Interviewer: What is the target?

Designer: It is uL14, a protein of the eukaryotic large ribosomal subunit. The site is a largely hydrophobic patch of strands and loops, with lysines along one edge.

Interviewer: Here is the target sequence: MAQKGKGVINGTKFRTTLGLPVGANINCADNSGAKSLCIVAVTRVRGRLNRLPSSGPGSMVLVTVKKGKPELKKKITIAIIIRQKKSWRRKDGNFVLFEDNAAVIANPKGDLKGSSIAGPVAKECADLWPKIAAIANSIL

And the starting minibinder: SDRREILEMALAFLKRVVEREYPELREEYEEAKRMFENGEDFDKVEEKLKEIIKKYLELREQQ

Structure prediction before any mutation:
């Protein structure tokens, strides 16, 4: 139900808890043919601290496809995180979490491989990626 | 095209890993970088990068 009344905060990513480290297995929520992904690298590593490189909603990551079409498996490709199970705090003070960890396949420019997204997309992701927002059925 | 950019992104990630976390991976990173810069087959570069990432994850798990 969170689609109506939602504001779009373009160009600014509110700091979120990064719950998806390198090595995490996540679902692929698009119709690209990939079903399961493993995060192998994160882009735009922030901070100067020596902590585990992690990602969260709206992060662009490098993945390998663990389950899916054979031609997609074992190749390194780009994905954008749309859902995270680990809760994070929003500006209004509320904590949000999703039922799974999920991403969609993209290219370096943010163009999506699939044409549809299954399930909701976190607002933080939709605010950063207009092409995801355009095909999302639900933005929470 | 897109594949070249993806390999560049993986190299950039590993550069930060070597500089900030695990300098013992420096030689392997430099080898992968040389393979990429010398125009070696992208399949070979990709396999080398995945090997380094696997070692990185193994080192991380020991902590």
């Amino acid at each position: 139900m969170a689609q109506k009344g939602k504001g779009v905060i373009n160009g600014t990513k509110f700091r979120t808890t990064l719950g998806l480290p390198v090595g995490a297995n996540i679902n692929c929520a698009d119709n690209s043919g990939a079903k399961s992904l493993c995060i192998v690298a994160v882009t735009r590593v922030r901070g100067r601290l020596n902590r585990l490189p992690s990602s969260g909603p709206g992060s662009m990551v490098l993945v390998t496809v663990k389950k899916g079409k054979p031609e997609l498996k074992k190749k390194i490709t780009i994905a954008i995180i749309i859902r995270q199970k680990k809760s994070w705090r929003r500006k209004d003070g509320n904590f949000v979490l999703f039922e799974d960890n999920a991403a969609v396949i993209a290219n370096p420019k943010g163009d999506l491989k699939g044409s549809s997204i299954a399930g909701p997309v976190a607002k933080e992701c939709a605010d950063l990626w207009p092409k995801i927002a355009a095909i999302a059925n639900s933005i929470l | 095209s897109d594949r070249r950019e993806i390999l560049e992104m993986a190299l950039a990630f590993l550069k930060r890993v070597v500089e900030r976390e695990y300098p013992e991976l420096r030689e392997e990173y430099e080898e992968a970088k040389r393979m990429f810069e010398n125009g070696e087959d992208f399949d070979k570069v990709e396999e080398k990068l995945k090997e380094i990432i696997k070692k990185y994850l193994e080192l991380r798990e020991q902590q």

How do they meet?

Designer: Binder helices 1 and 3 lie across the target's Val22, Val40, Leu62, Ile76 and Ile78. Nothing here is measured in a lab: the structures are predicted, and each effect is judged from the computed interface.

Interviewer: The first candidate mutates the binder with E5V, E37D and E46N. What happens?

Designer: Predicted binding is stronger, making this the incumbent. Asn46 keeps the glutamate's hydrogen bond to the target's Ile76 backbone and adds one to the Lys74 backbone. Val5 offers a nonpolar side chain to the target's Pro108, while Asp37 makes no lasting contact. Either interface change could be helping.

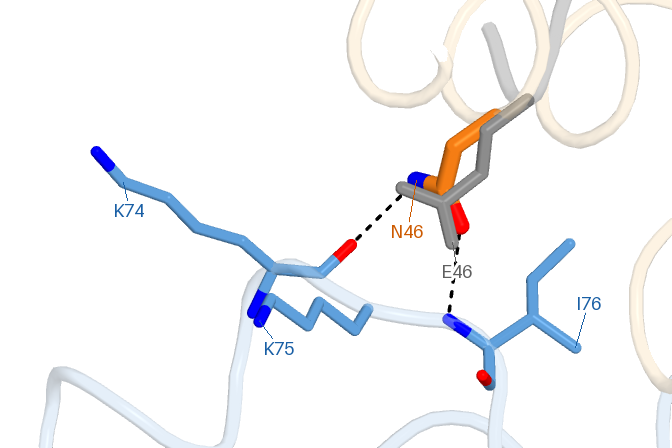
E46N beside Lys74, Lys75 and Ile76, with the old side chain gray, the new one orange and target residues blue. Here and below, any dashes link polar atoms that lie close in one sampled model; a bond that most other predictions lack is treated as absent in the text.

Interviewer: What about F13Y, R20D and E21M?

Designer: The modelled interface is about as good, so the incumbent stays. Tyr13 loses phenylalanine's contacts with the target's Val22 and Val42, but Asp20 forms a salt bridge with its Arg48, and Met21 reaches its Leu49 to Arg51. Gains and losses may cancel.

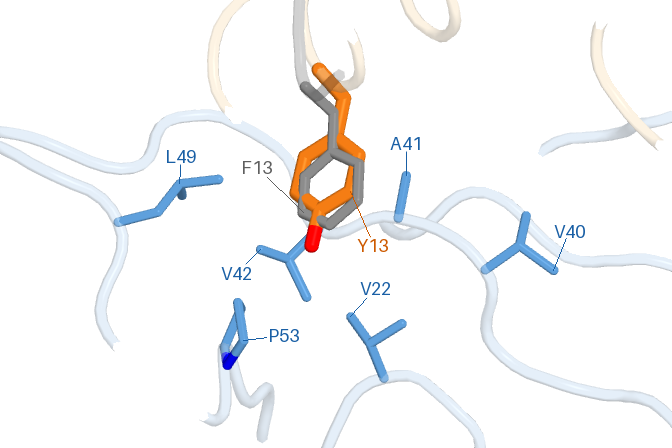
F13Y with the target's Val22, Ala41, Val42 and Leu49.

Interviewer: And R3Y, R20I and L57V?

Designer: Predicted binding is essentially unchanged, and none is kept. Tyr3 removes a positive charge near the target's Lys75, possibly offsetting looser packing: Ile20 now only grazes the target's Leu49, and Val57 its Val22 and Gly23.

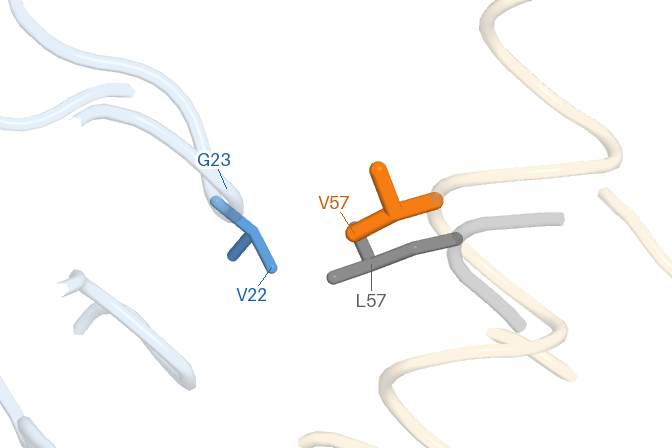
L57V opposite the target's Val22 and Gly23.

Interviewer: How does the candidate with R3K, K50E and L57H fare?

Designer: The calculation strongly disfavors it. Glu50 loses the lysine's packing against the target's Thr64 and its hydrogen bond to the Lys74 backbone, plausibly because a carboxylate cannot donate to a carbonyl. His57 brings polarity against the target's Val22 and Val40, and Lys3 loses touch with its Lys75.

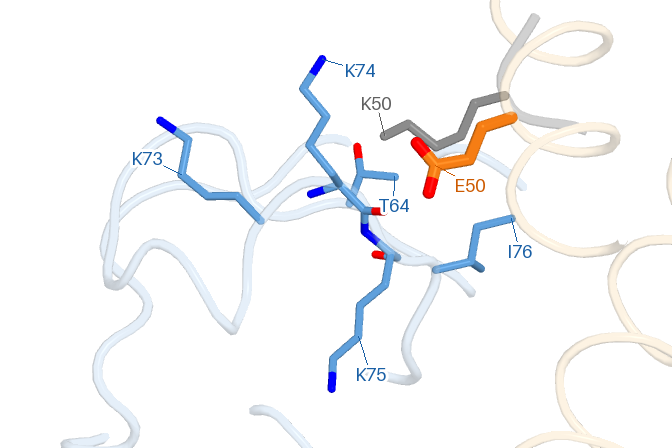
K50E near the target's Thr64, Lys74 and Ile76.

Interviewer: Take V5Y, I6V and M9Y.

Designer: The modelled interface deteriorates sharply, and no reliable placement of the binder emerges. In the incumbent, these positions cover the target's Pro108, Ile76, Ile78 and Leu62. The tyrosines may not fit there, but I have no trustworthy contacts to check.

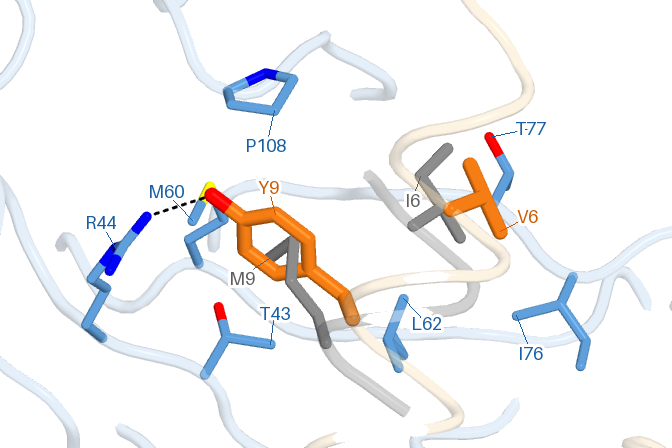
M9Y and I6V with the target's Thr43, Leu62, Ile76 and Pro108.

Interviewer: Suppose I6V comes with E21H and I53R.

Designer: That is predicted to impair binding. Val6 still touches the target's Ile76 and Ile78, and His21 gains a hydrogen bond to its Arg51 backbone. However, Arg53 puts a charge against the target's hydrophobic Val22 and Val40, and the binder's Asn46 loses its backbone hydrogen bonds. Either could be costly.

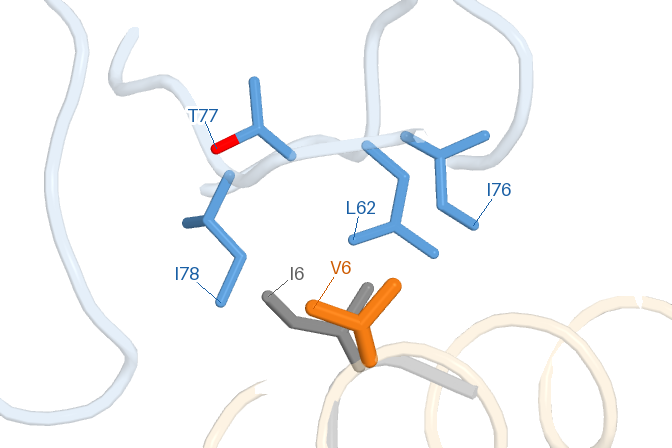
I6V beside the target's Leu62, Ile76 and Ile78.

Interviewer: What do R20Y, E47V and I53L do?

Designer: The modelled interaction gets stronger, and this becomes the incumbent. Their partners on the target are unchanged: Tyr20 meets Leu49, Val47 skims Lys74 and Leu53 rests on Val40. The benefit may be indirect, since binder Asp2 now hydrogen-bonds to target Asn107, binder Met9 reaches target Met60, and binder Arg3 leaves the like-charged target Lys75. Asn46 gives up its bond to the target's Lys74, which seems dispensable.

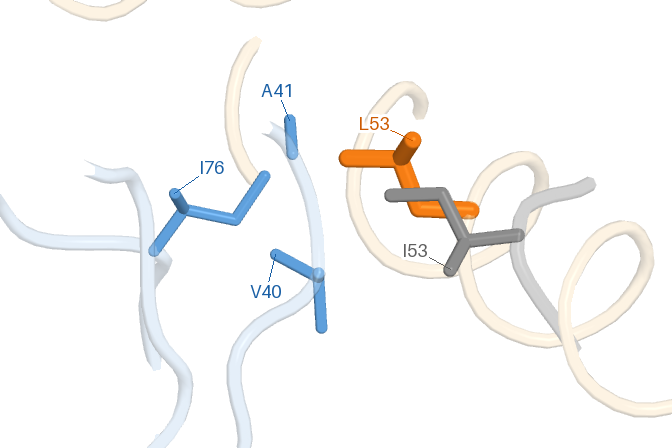
I53L with the target's Val40, Ala41 and Ile76.

Interviewer: Next come F13H, E28D and L57F.

Designer: Predicted binding is much weaker. Phe13 spans the target's Val22, Ala41, Val42, Val45 and Pro53. The smaller, more polar histidine keeps only Ala41, and its hydrogen bond to the Val40 backbone seems poor compensation. Phe57 adds contact with that valine, while Asp28 stays off the interface.

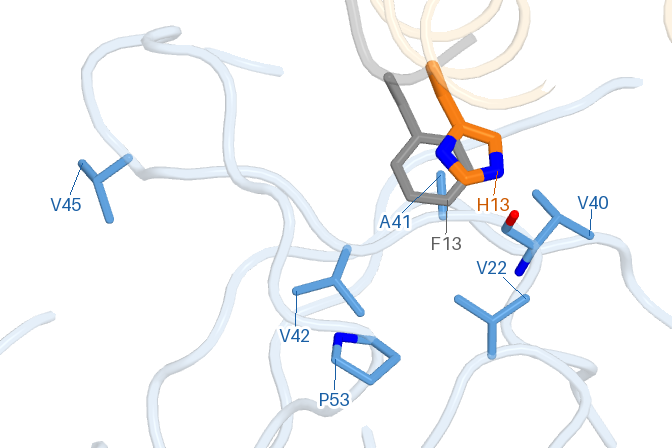
F13H among the target's Val22, Val40, Ala41 and Pro53.

Interviewer: What if F13H accompanies K44V and L53I?

Designer: Again the modelled interface deteriorates badly. His13 sheds the same packing, although Leu57 is intact. Position 44 has no stable contact before or after, and Ile53 still meets the target's Val40, so suspicion falls on the histidine.

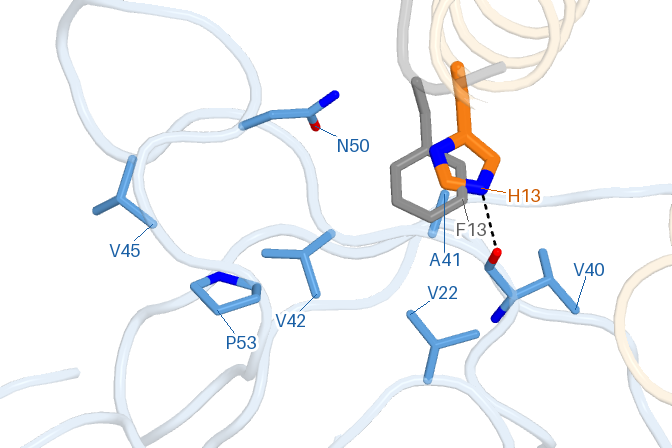
F13H near the target's Val40, Ala41, Val42 and Val45.

Interviewer: And F13H with both L53I and L57F?

Designer: This is heavily disfavored by the calculation. Ile53 retains the target's Val40, and Phe57 extends to its Cys38 and Val40, but that wider coverage apparently cannot replace what Phe13 provides.

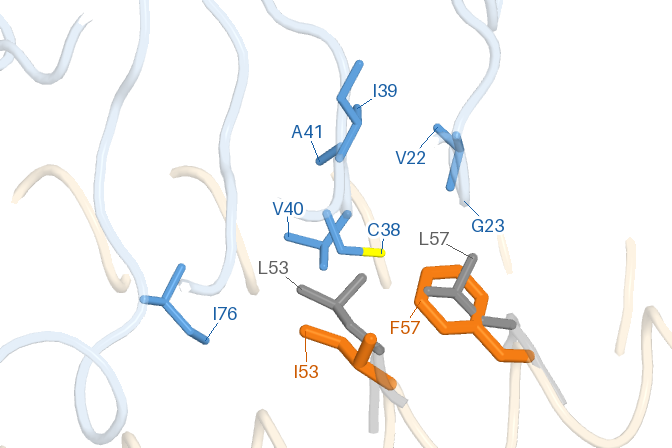
L57F and L53I facing the target's Val22, Gly23, Cys38 and Val40.

Interviewer: How about F13H, K48F and L53I?

Designer: The modelled interaction gets far weaker. His13 touches only the target's Ala41, Phe48 makes no lasting contact, and Ile53 stays on its Val40. Every His13 candidate also loses binder Met9's contact with target Met60 and binder Arg16's with target Val45. That implicates the histidine, though it never appears alone.

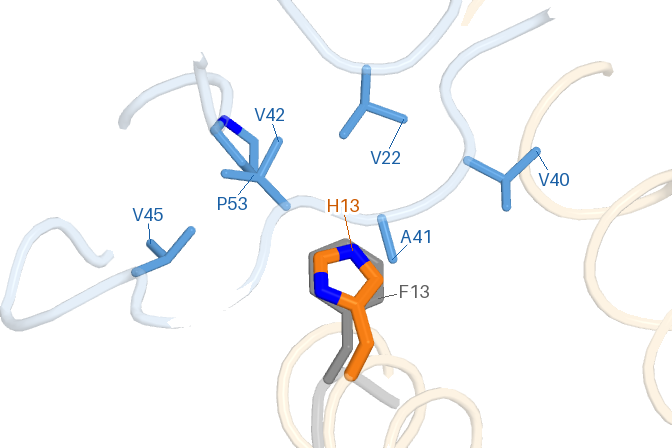
F13H with the target's Val22, Ala41, Val45 and Pro53.

Interviewer: Consider N46T, K50R and L57W.

Designer: They are predicted to impair binding. Thr46 lacks asparagine's hydrogen bond to the target's Ile76 backbone, perhaps through shorter reach. Arg50 keeps the lysine's packing but bonds to the target backbone at Lys73 and Lys75 instead of Lys73 and Lys74. Trp57 gains no new partner for its bulk.

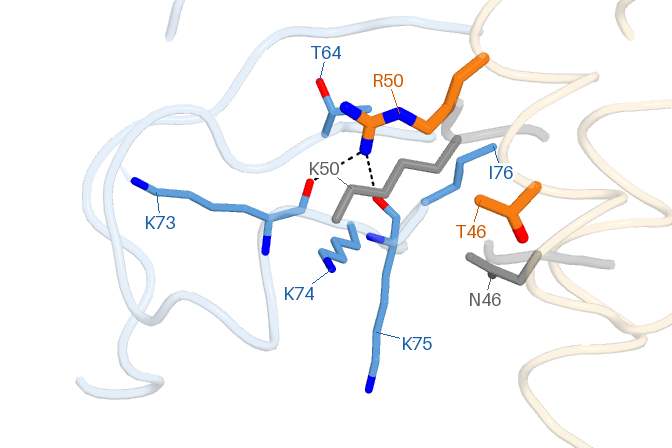
K50R and N46T along the target's Lys73 to Ile76.

Interviewer: What follows from F13Y, R16W and L57F?

Designer: Much weaker predicted binding. Tyr13 holds only the target's Val22 and Ala41, and Trp16 abandons its Val45 to brush Asn50, while Phe57 adds Val40. Tyrosine 13 is tolerated earlier alongside new loop contacts, so it cannot simply take the blame.

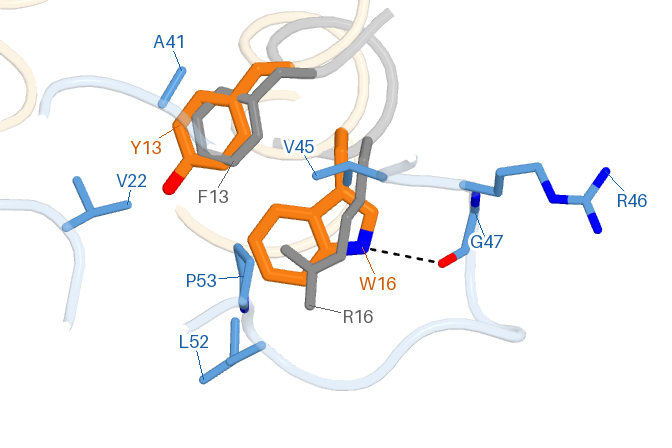
F13Y and R16W near the target's Val22, Ala41 and Val45.

Interviewer: And F13G, N46Q and L53V?

Designer: The calculation disfavors them by a wide margin. The binder shifts, and Gly13 scarcely reaches the target's Val42. Gln46 hydrogen-bonds to the target's Lys74 and Ile76 backbones and Val53 still meets its Val40, so the missing ring is the likeliest cause.

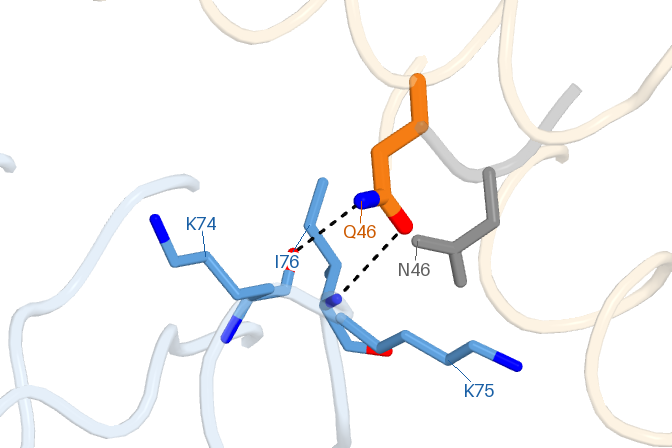
N46Q beside the target's Lys74, Lys75 and Ile76.

Interviewer: What is the result of A10L, R16K and K50G?

Designer: The modelled interface deteriorates greatly. The binder docks differently, with Leu10 on the target's Val40, where alanine only skims Leu62. Lys16 loses the target's Val45, and Gly50 cannot make the lysine's side-chain hydrogen bonds. Added bulk and a lost anchor could both displace the binder.

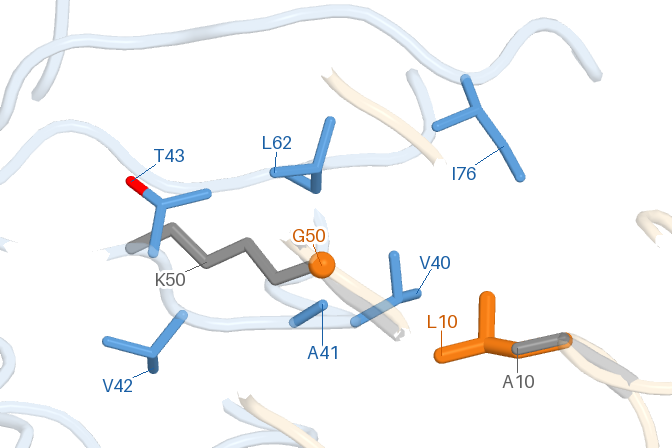
K50G and A10L, with the old binder laid onto the new pose, near the target's Val40, Leu62 and Ile76.

Interviewer: Now pair A10L with V47I and L57Y.

Designer: Predicted binding is far weaker. Leu10 presses against the target's Leu62 and Ile76, Ile47 loses a faint contact with its Lys74, and Tyr57 trades its Gly23 for Val40, bonding to that backbone. Binder Asp2 and Asp43 lose contacts too. Crowding at position 10 is possible, but the contacts do not settle it.

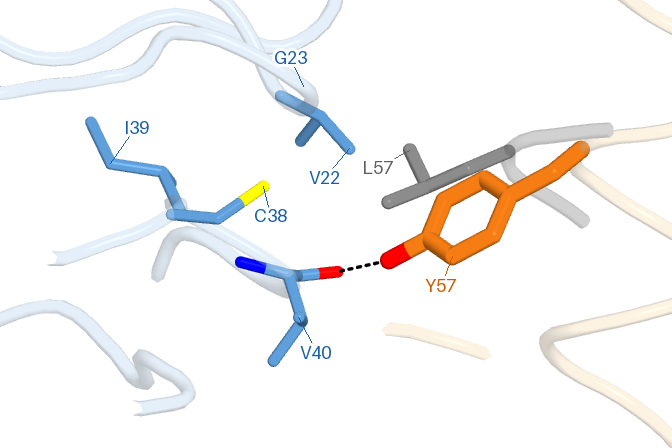
L57Y with the target's Val22, Gly23 and Val40.

Interviewer: What about D2L, M9W and Y56K?

Designer: They are predicted to impair binding severely. Leu2 cannot keep the hydrogen bond to the target's Asn107, and Lys56 retains little of tyrosine's contact with its Val22. Trp9 touches more of the target than methionine, but binder Ile6 and Phe13 lose packing, suggesting that it wedges the helix away.

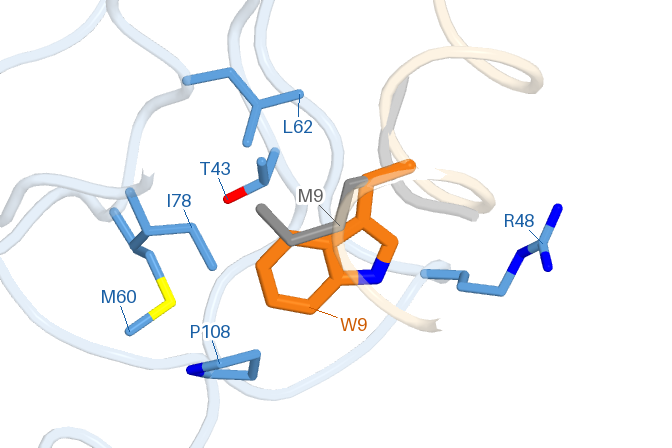
M9W among the target's Thr43, Met60, Leu62, Ile78 and Pro108.

Interviewer: Which design comes out best overall?

Designer: The incumbent carrying E5V, R20Y, E37D, E46N, E47V and I53L. Its modelled interface is confident, and far better than the starting one.

Its sequence is: SDRRVILEMALAFLKRVVEYEYPELREEYEEAKRMFDNGEDFDKVNVKLKEILKKYLELREQQ

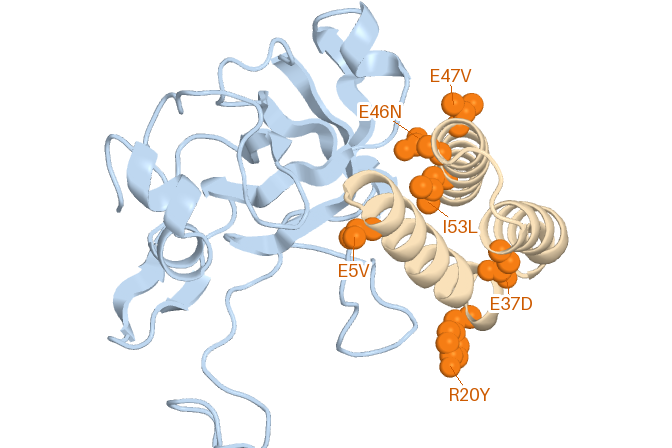
The final complex, with the target pale blue, the binder pale orange and side chains that differ from the start as orange spheres.

Interviewer: So what does this target want from a binder?

Designer: The predictions favor a close-fitting hydrophobic core. On helix 1, that means Phe13 across the target's Val22, Ala41, Val42 and Pro53, flexible Met9 on its Met60 and Leu62, Ile6 on its Ile76 and Ile78, and a small Ala10. Helix 3 supplies Leu53, Tyr56 and Leu57 against the target's Val40, Val22 and Gly23.

At the edges, they favor Asn46 and Lys50 hydrogen-bonding to the target's backbone from Lys73 to Ile76, Asp43 pairing with its Lys75, and Asp2 with its Asn107. Val5, Arg16 and Tyr20 cover the target's Pro108, Val45 and Leu49.

Because the mutations come in groups, the warnings are inferences. The calculation disfavors candidates with histidine or glycine at binder position 13, aromatics at 9 or 57, leucine at 10, arginine at 53, or a replacement for Lys50.